The target is a DUF4376 domain-containing protein from Rhizobiaceae.

Target sequence: MDISKLVNSEDLFELNLAGPDTDELVGIRFMIRSAESDAVKRVVRQHSDKFLASRKKKLTASKVEAEYLDKAAASVASWDWGDHNWKGEKPECTFEKAREVLEEAAWIYDQVATASEDRANFTKSLAKGSAKP

Starting binder sequence: RRRRRRRRRRLRRIAVRFMGRFFPDASEEERRRRFDALLDIAASPDGLDAVRRRLRKRDPGIDETDFIRLRALLAYLLEDA

The predicted pose of the binder on its target:
């Protein structure tokens, strides 16, 4: 395996959602970007730029919450709701809809944010690397 | 009111996750314990200044923006205690 490619922050991780307060999978699948991917970094940088441009250099809890929700929403590349719906439909995976889901469903937010921030989810296996053509 | 309790839970979860900025090698459970300890310090007479001093003693190069975020989370959670 080429060690320089052991971690690729632009790879997507397949998150199979567990239900609230259980390890049982519900049949919903999210494709997750790493928190270190360009798409997520861009959103984080936008929040930092707004803070640095502000005169008072103050943050409220609401602004920190918005930053974290935006960061997590940016990490959602696509989804498949399986047999389930969100508010009566299978919504298109847009930043706005992802943000809505993560804001309203803390049990989804926790899994998405954890998956995006875990570098192991974006690291290729050393034992079964690309040694084969 | 149900929105307020849900928001407090979400903000506490964010705060625990944010502790990874200060304690990158700690497990999630240890990050929770460390956040609770900082919350106790923030509730003391020395308040948020004592939190800043404790974190800077461990890591003098702490990003000031990270502390400002932490301060906002602590202040919110203290006001509704």
């Amino acid at each position: 395996m080429d060690i320089s490619k052991l971690v690729n922050s632009e790879d997507l991780f397949e998150l199979n959602l567990a239900g609230p307060d259980t390890d049982e999978l519900v049949g919903i699948r999210f494709m997750i970007r790493s928190a270190e991917s360009d798409a997520v970094k861009r959103v984080v940088r936008q929040h930092s730029d707004k803070f640095l441009a502000s005169r008072k250099k103050k943050l409220t809890a609401s602004k920190v919450e918005a930053e974290y929700l935006d960061k997590a929403a940016a990490s959602v590349a696509s989804w498949d709701w399986g047999d389930h719906n969100w508010k009566g439909e299978k919504p298109e995976c847009t930043f706005e809809k992802a943000r809505e889901v993560l804001e309203e469903a803390a049990w989804i937010y926790d899994q998405v944010a954890t998956a995006s921030e875990d570098r192991a989810n974006f690291t290729k296996s050393l034992a079964k690397g690309s040694a084969k053509p | 009111r149900r929105r307020r309790r849900r928001r407090r839970r979400r903000l506490r979860r964010i705060a625990v996750r944010f502790m990874g900025r200060f304690f990158p090698d700690a497990s999630e459970e240890e990050r929770r314990r460390r956040f609770d300890a900082l919350l106790d310090i923030a509730a003391s007479p020395d308040g948020l200044d004592a939190v800043r001093r404790r974190l800077r003693k461990r890591d003098p190069g702490i990003d000031e923006t990270d502390f400002i975020r932490l301060r906002a989370l602590l202040a919110y959670l203290l006001e509704d205690a």

All structures and binding changes here are computed predictions, not laboratory measurements.

## Mutant 1: R7L and L73F

Binder Arg7 hydrogen-bonds to target Ser62 and forms a salt bridge with Glu65, while binder Leu73 rests against target Val64. Is this mutant predicted to at least match the starting design?

Result: No, it falls far short, and the model cannot place it reliably. Leucine cannot make arginine's polar bonds, though the bulkier Phe73 may also contribute.

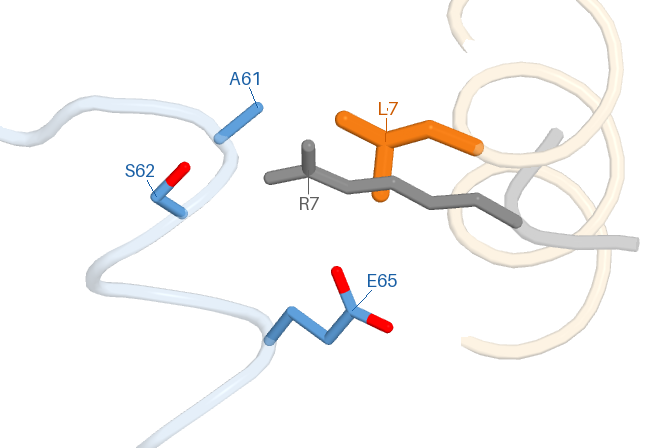
R7L beside target Ala61, Ser62 and Glu65, with the old side chain gray, the new one orange and the target blue. Each close-up shows one of several predicted models, with close polar atoms joined by dashes; some don't hold up in repeat predictions, and the text doesn't count them.

## Mutant 2: R21D and R69K

Binder Arg21 has no stable target contact. Binder Arg69 lies against target Leu59 and Val64 and pairs with Glu67. Do these substitutions improve predicted affinity?

Result: No, it is about steady, and the starting design stays. Asp21 is equally detached, while Lys69 preserves the salt bridge and most of the packing.

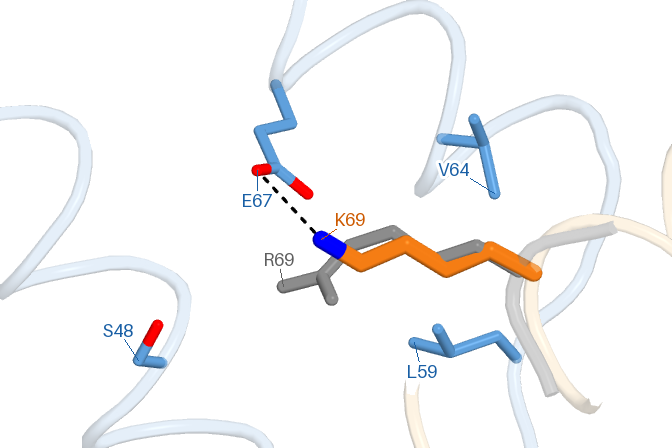
R69K with target Leu59, Val64 and Glu67.

## Mutant 3: R17N and R69K

R69K returns alongside a change at binder Arg17, which touches target Ala113, hydrogen-bonds to Thr114 and pairs with Glu117. Would you expect this to help engagement?

Result: Yes, it should help, and this becomes the working design. Asn17 only grazes those residues, but binder Arg6 and Arg9 gain packing on target Glu104 and Ala106. Mutant 2 points toward R17N as the cause, perhaps through a shift of the first helix.

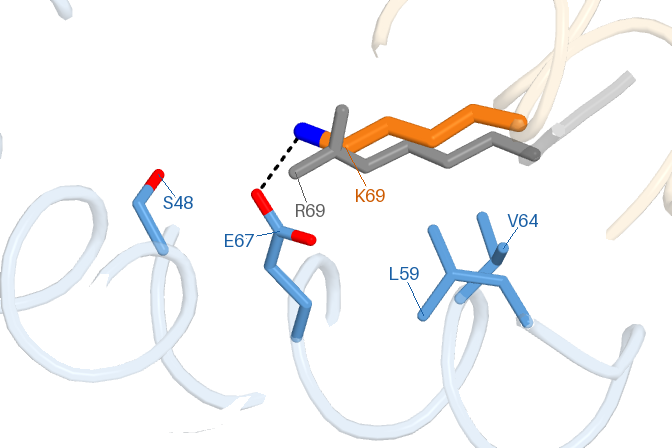
R69K near target Leu59, Val64 and Glu67.

## Mutant 4: R9Q and A72G

Binder Arg9 pairs with target Asp21 and Asp110 and touches Ala106 and Trp107. Binder Ala72 sits against target Thr60. Does the modelled mutant hold up against the working design?

Result: No, it is far worse, with no dependable binding arrangement. Glutamine removes a charge and glycine tends to loosen helices, so either could be responsible.

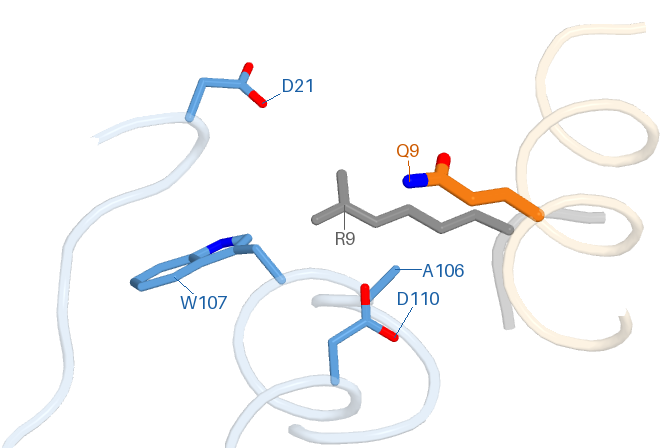
R9Q with target Asp21, Ala106, Trp107 and Asp110.

## Mutant 5: R7W and F18T

Binder Arg7 contacts target Ser62 and pairs with Glu65, and binder Phe18 meets target Tyr68. Does computed affinity rise?

Result: No, it drops sharply. Trp7 scarcely reaches Glu65, and Thr18 trades packing on Tyr68 for a hydrogen bond. That bond probably cannot repay the lost charge pair and nonpolar contact.

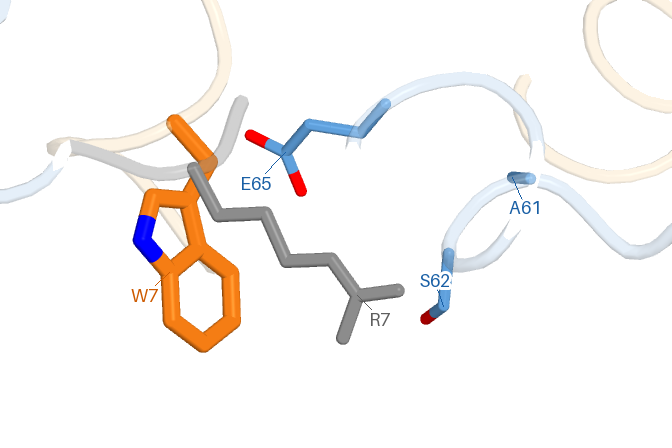
R7W with target Ala61, Ser62 and Glu65.

## Mutant 6: I14Q and F18N

Binder Ile14 and Phe18 both lean on target Tyr68, and Ile14 also touches Tyr109. Should two amides help the binder engage?

Result: No, they should hinder it severely, and the predicted placement is uncertain. These aromatic rings probably favor nonpolar neighbors over amides, which are costly to take out of water.

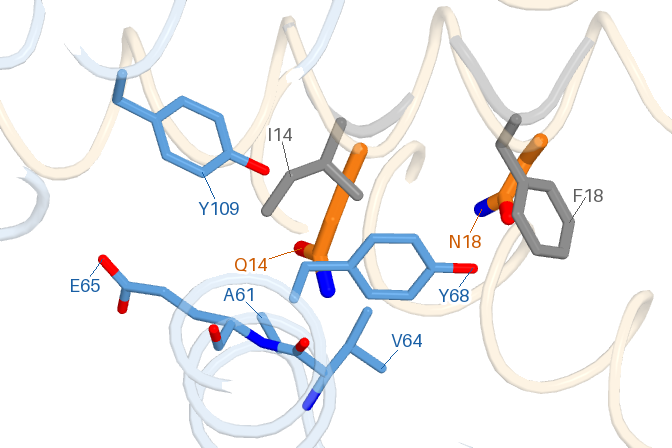
I14Q and F18N, laid onto the earlier design's pose, near target Tyr68 and Tyr109.

## Mutant 7: T65F and I68A

In the binder's fourth helix, Thr65 touches target Phe51 and Ile68 touches target Leu59. Is this mutant predicted to be at least as good as the working design?

Result: Yes, it is far better and becomes the working design. Phe65 spreads across target His47, Ser48, Phe51, Leu59 and Glu67, while Ala68 meets Phe51 and Leu59. The ring plausibly fills a partly hydrophobic patch as alanine makes room, though neither substitution is tested alone.

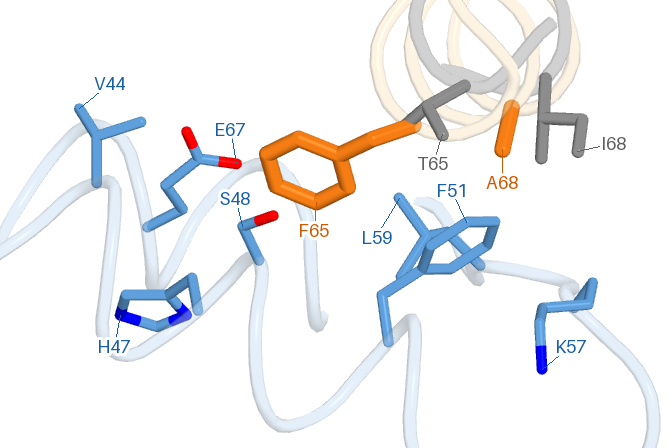
T65F and I68A among target His47, Ser48, Phe51, Leu59 and Glu67.

## Mutant 8: R13W and E64L

Binder Arg13 touches target Tyr109 and pairs with Asp110, while binder Glu64 lies against target Phe51. Does predicted affinity improve?

Result: No, it drops. Leu64 still meets Phe51, but Trp13 keeps only packing on Asp110, and binder Arg6 and Arg9 lose contacts. An uncharged ring may suit this acidic spot poorly.

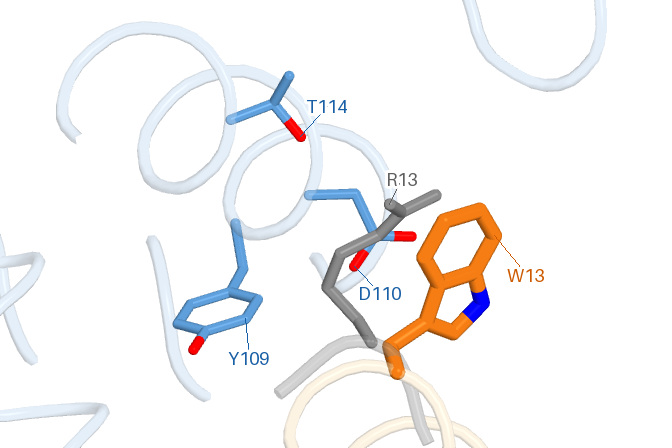
R13W with target Tyr109, Asp110 and Thr114.

## Mutant 9: R9K and I14L

Binder Arg9 touches target Ala106 and Trp107 and pairs with Asp110. Binder Ile14 contacts target Tyr68 and Tyr109. Would you expect these conservative substitutions to aid engagement?

Result: No, they should hinder it. Lys9 makes no lasting contact, and Leu14 reaches only Tyr68. Shape and reach may matter here beyond charge and hydrophobicity.

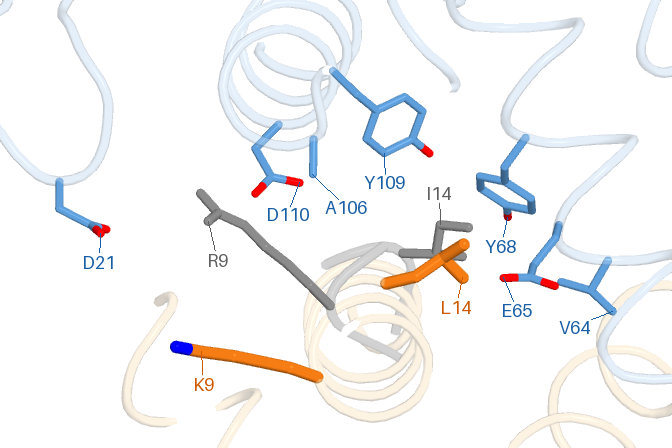
I14L and R9K near target Tyr68, Ala106, Tyr109 and Asp110.

## Mutant 10: L73V and Y76W

Binder Leu73 touches target Val64, and binder Tyr76 touches target Ala61. Does the modelled mutant keep pace with the working design?

Result: Yes, it roughly matches it but is not adopted. Both new residues keep the same partners, suggesting some freedom in side-chain size.

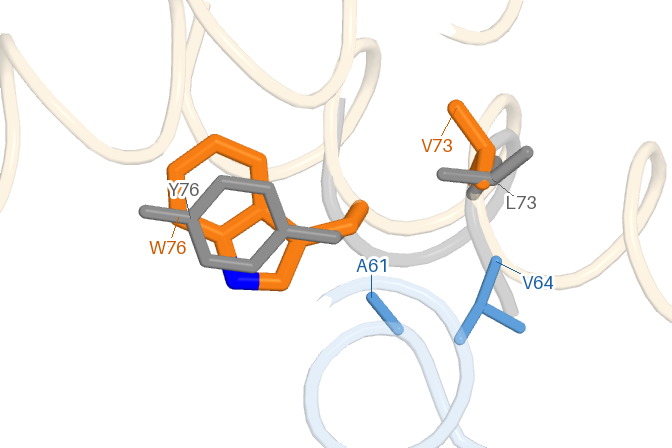
L73V and Y76W with target Ala61 and Val64.

## Mutant 11: R7Y and R9N

Binder Arg7 pairs with target Glu65, and binder Arg9 with target Asp110. Does computed affinity benefit from neutral replacements?

Result: No, it declines. Tyr7 rests on Glu65 without a salt bridge, and Asn9 loses steady contact. Removing two charge pairs is the likely cost.

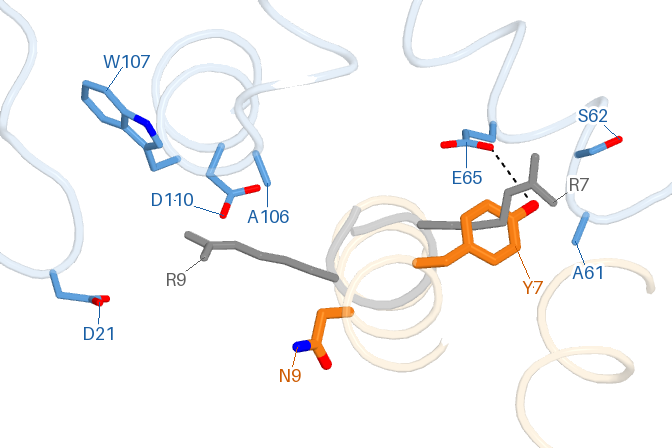
R7Y and R9N near target Glu65, Ala106, Trp107 and Asp110.

## Mutant 12: N17T and A72V

Binder Asn17 now hydrogen-bonds to target Thr114, and binder Ala72 sits against target Leu59 and Thr60. Should these substitutions help engagement?

Result: No, they should hinder it greatly. Thr17 touches target Ala113 and Glu117, and Val72 adds Ala61, but binder Arg6 and Arg9 lose packing. Valine may crowd the target's loop, and both branched residues are less suited to helices than alanine.

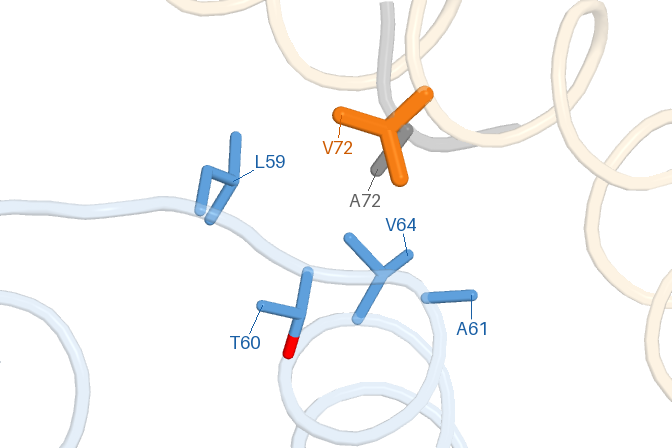
A72V with target Leu59, Thr60, Ala61 and Val64.

## Mutant 13: N17F and F18V

Binder Asn17 bonds to target Thr114, while binder Phe18 now only brushes target Tyr68. Is this mutant predicted to equal the working design?

Result: Yes, it surpasses it and takes its place. Phe17 spans target Tyr68, Ala113, Thr114 and Glu117, and Val18 packs against Tyr68. Moving the ring one position along seems to cover this surface better, even as binder Arg6 and Arg9 give up contacts.

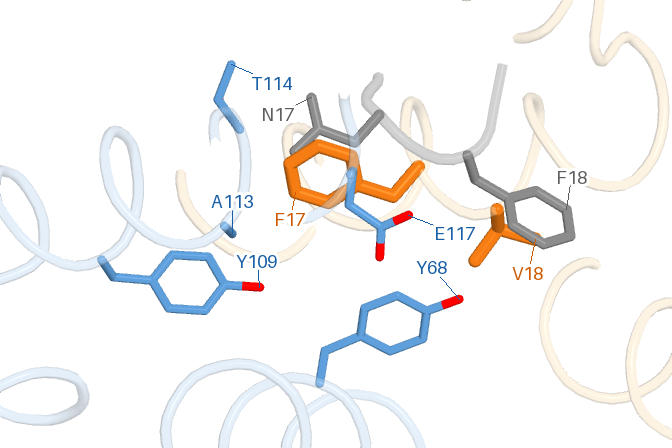
N17F and F18V with target Tyr68, Ala113, Thr114 and Glu117.

## Mutant 14: L11I and S27T

Binder Leu11 touches target Ala61 and Glu65, while Ser27, in a binder loop, has no regular partner. Does predicted affinity improve?

Result: No, it holds about steady, so the working design stays. Ile11 keeps only Glu65, Thr27 remains unengaged, and binder Arg10 loses its salt bridge to Glu65. The contacts do not explain why these losses cost so little.

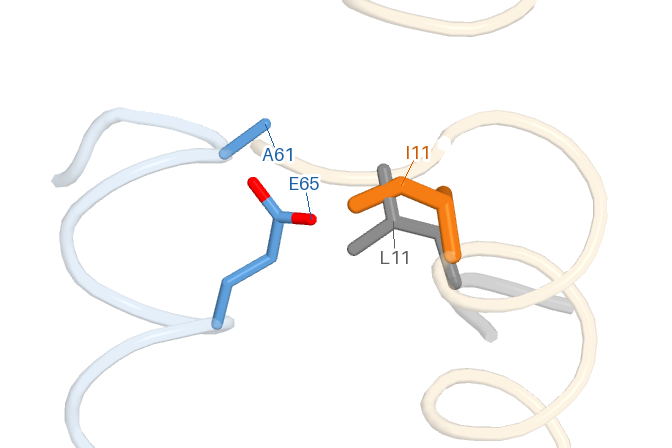
L11I with target Ala61 and Glu65.

## Mutant 15: R32A and Y76F

Arg32, in the binder's second helix, makes no steady target contact, and binder Tyr76 rests on target Ala61. Would you expect better engagement?

Result: No, it seems unaffected, and neither substitution is kept. Ala32 is also unengaged and Phe76 still meets Ala61, so the hydroxyl looks dispensable.

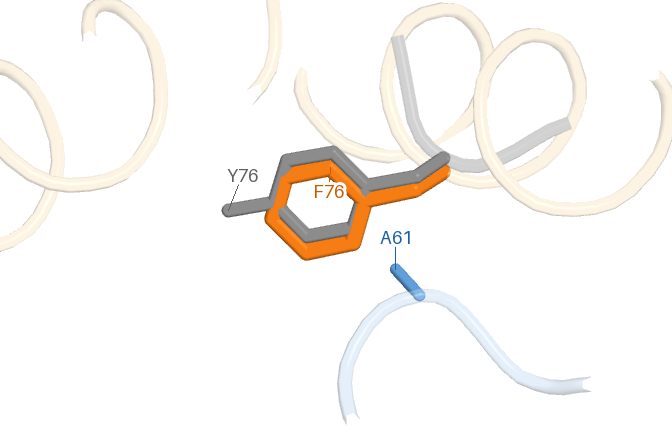
Y76F with target Ala61.

## Mutant 16: S27T and Y76F

This mutant combines changes at the unengaged binder Ser27 and at binder Tyr76, beside target Ala61. Is it predicted to match the working design?

Result: Yes, roughly, without replacing it. Thr27 finds no partner and Phe76 retains Ala61, again suggesting that the ring suffices.

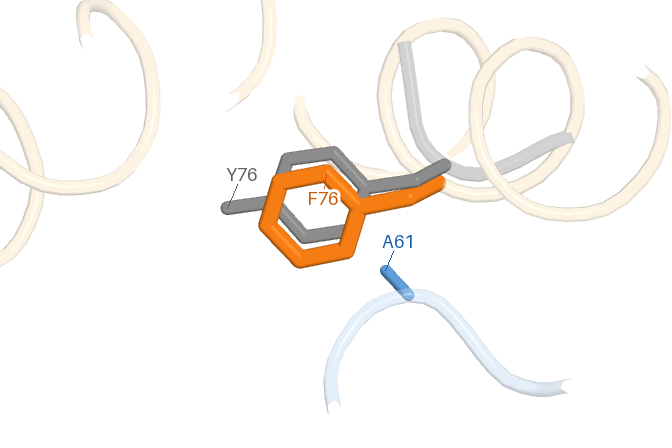
Y76F beside target Ala61.

## Mutant 17: R13K and A75E

Binder Arg13 now hydrogen-bonds to target Thr114, and binder Ala75 has no stable contact. Does computed affinity rise?

Result: No, it is about level, and the working design stays. Lys13 keeps the hydrogen bond and touches target Asp110, while Glu75 finds no partner. Either long, positive side chain appears to serve.

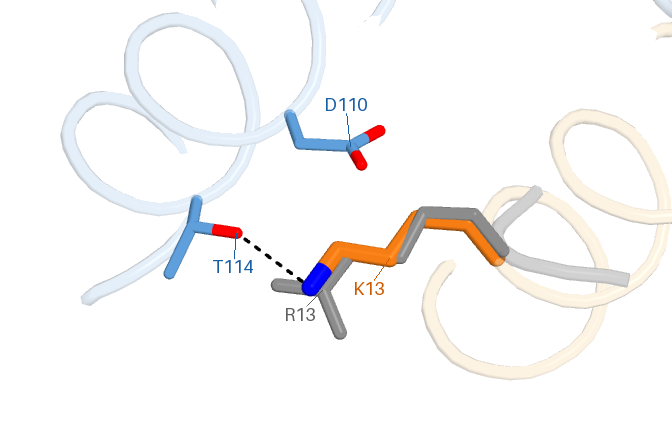
R13K with target Asp110 and Thr114.

## The best design

Mutant 13 is the best overall, predicted to bind far better than the start and with a confidently modelled interface. It carries R17F (by way of asparagine), F18V, T65F, I68A and R69K.

Final sequence: RRRRRRRRRRLRRIAVFVMGRFFPDASEEERRRRFDALLDIAASPDGLDAVRRRLRKRDPGIDEFDFAKLRALLAYLLEDA

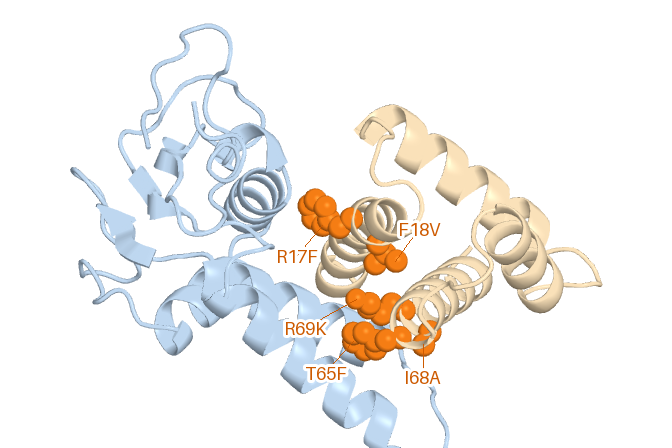
The final complex, with the target pale blue, the binder pale orange and side chains that differ from the start as orange spheres.

## What the target wants

The predictions favor two binder helices, each with an aromatic ring beside a smaller nonpolar residue. Phe65 and Ala68 cover target Phe51 and Leu59, while Phe17 and Val18 join Ile14 around target Tyr68. Because substitutions come in pairs, individual preferences remain inferences.

Positive binder residues suit the target's acidic groups: Arg7 and Arg10 at Glu65, and lysine or arginine at position 69 for Glu67. Binder position 13 accepts either beside target Thr114. Binder positions 11, 73 and 76 tolerate the nonpolar or aromatic alternatives tried, and position 72 fares best as alanine.

The predictions disfavor removing the charge at binder position 7, placing polar residues at 14 and 18, or putting tryptophan at 13. Every mutant replacing binder Arg9 also fares worse, although that residue is not among the final design's steady contacts.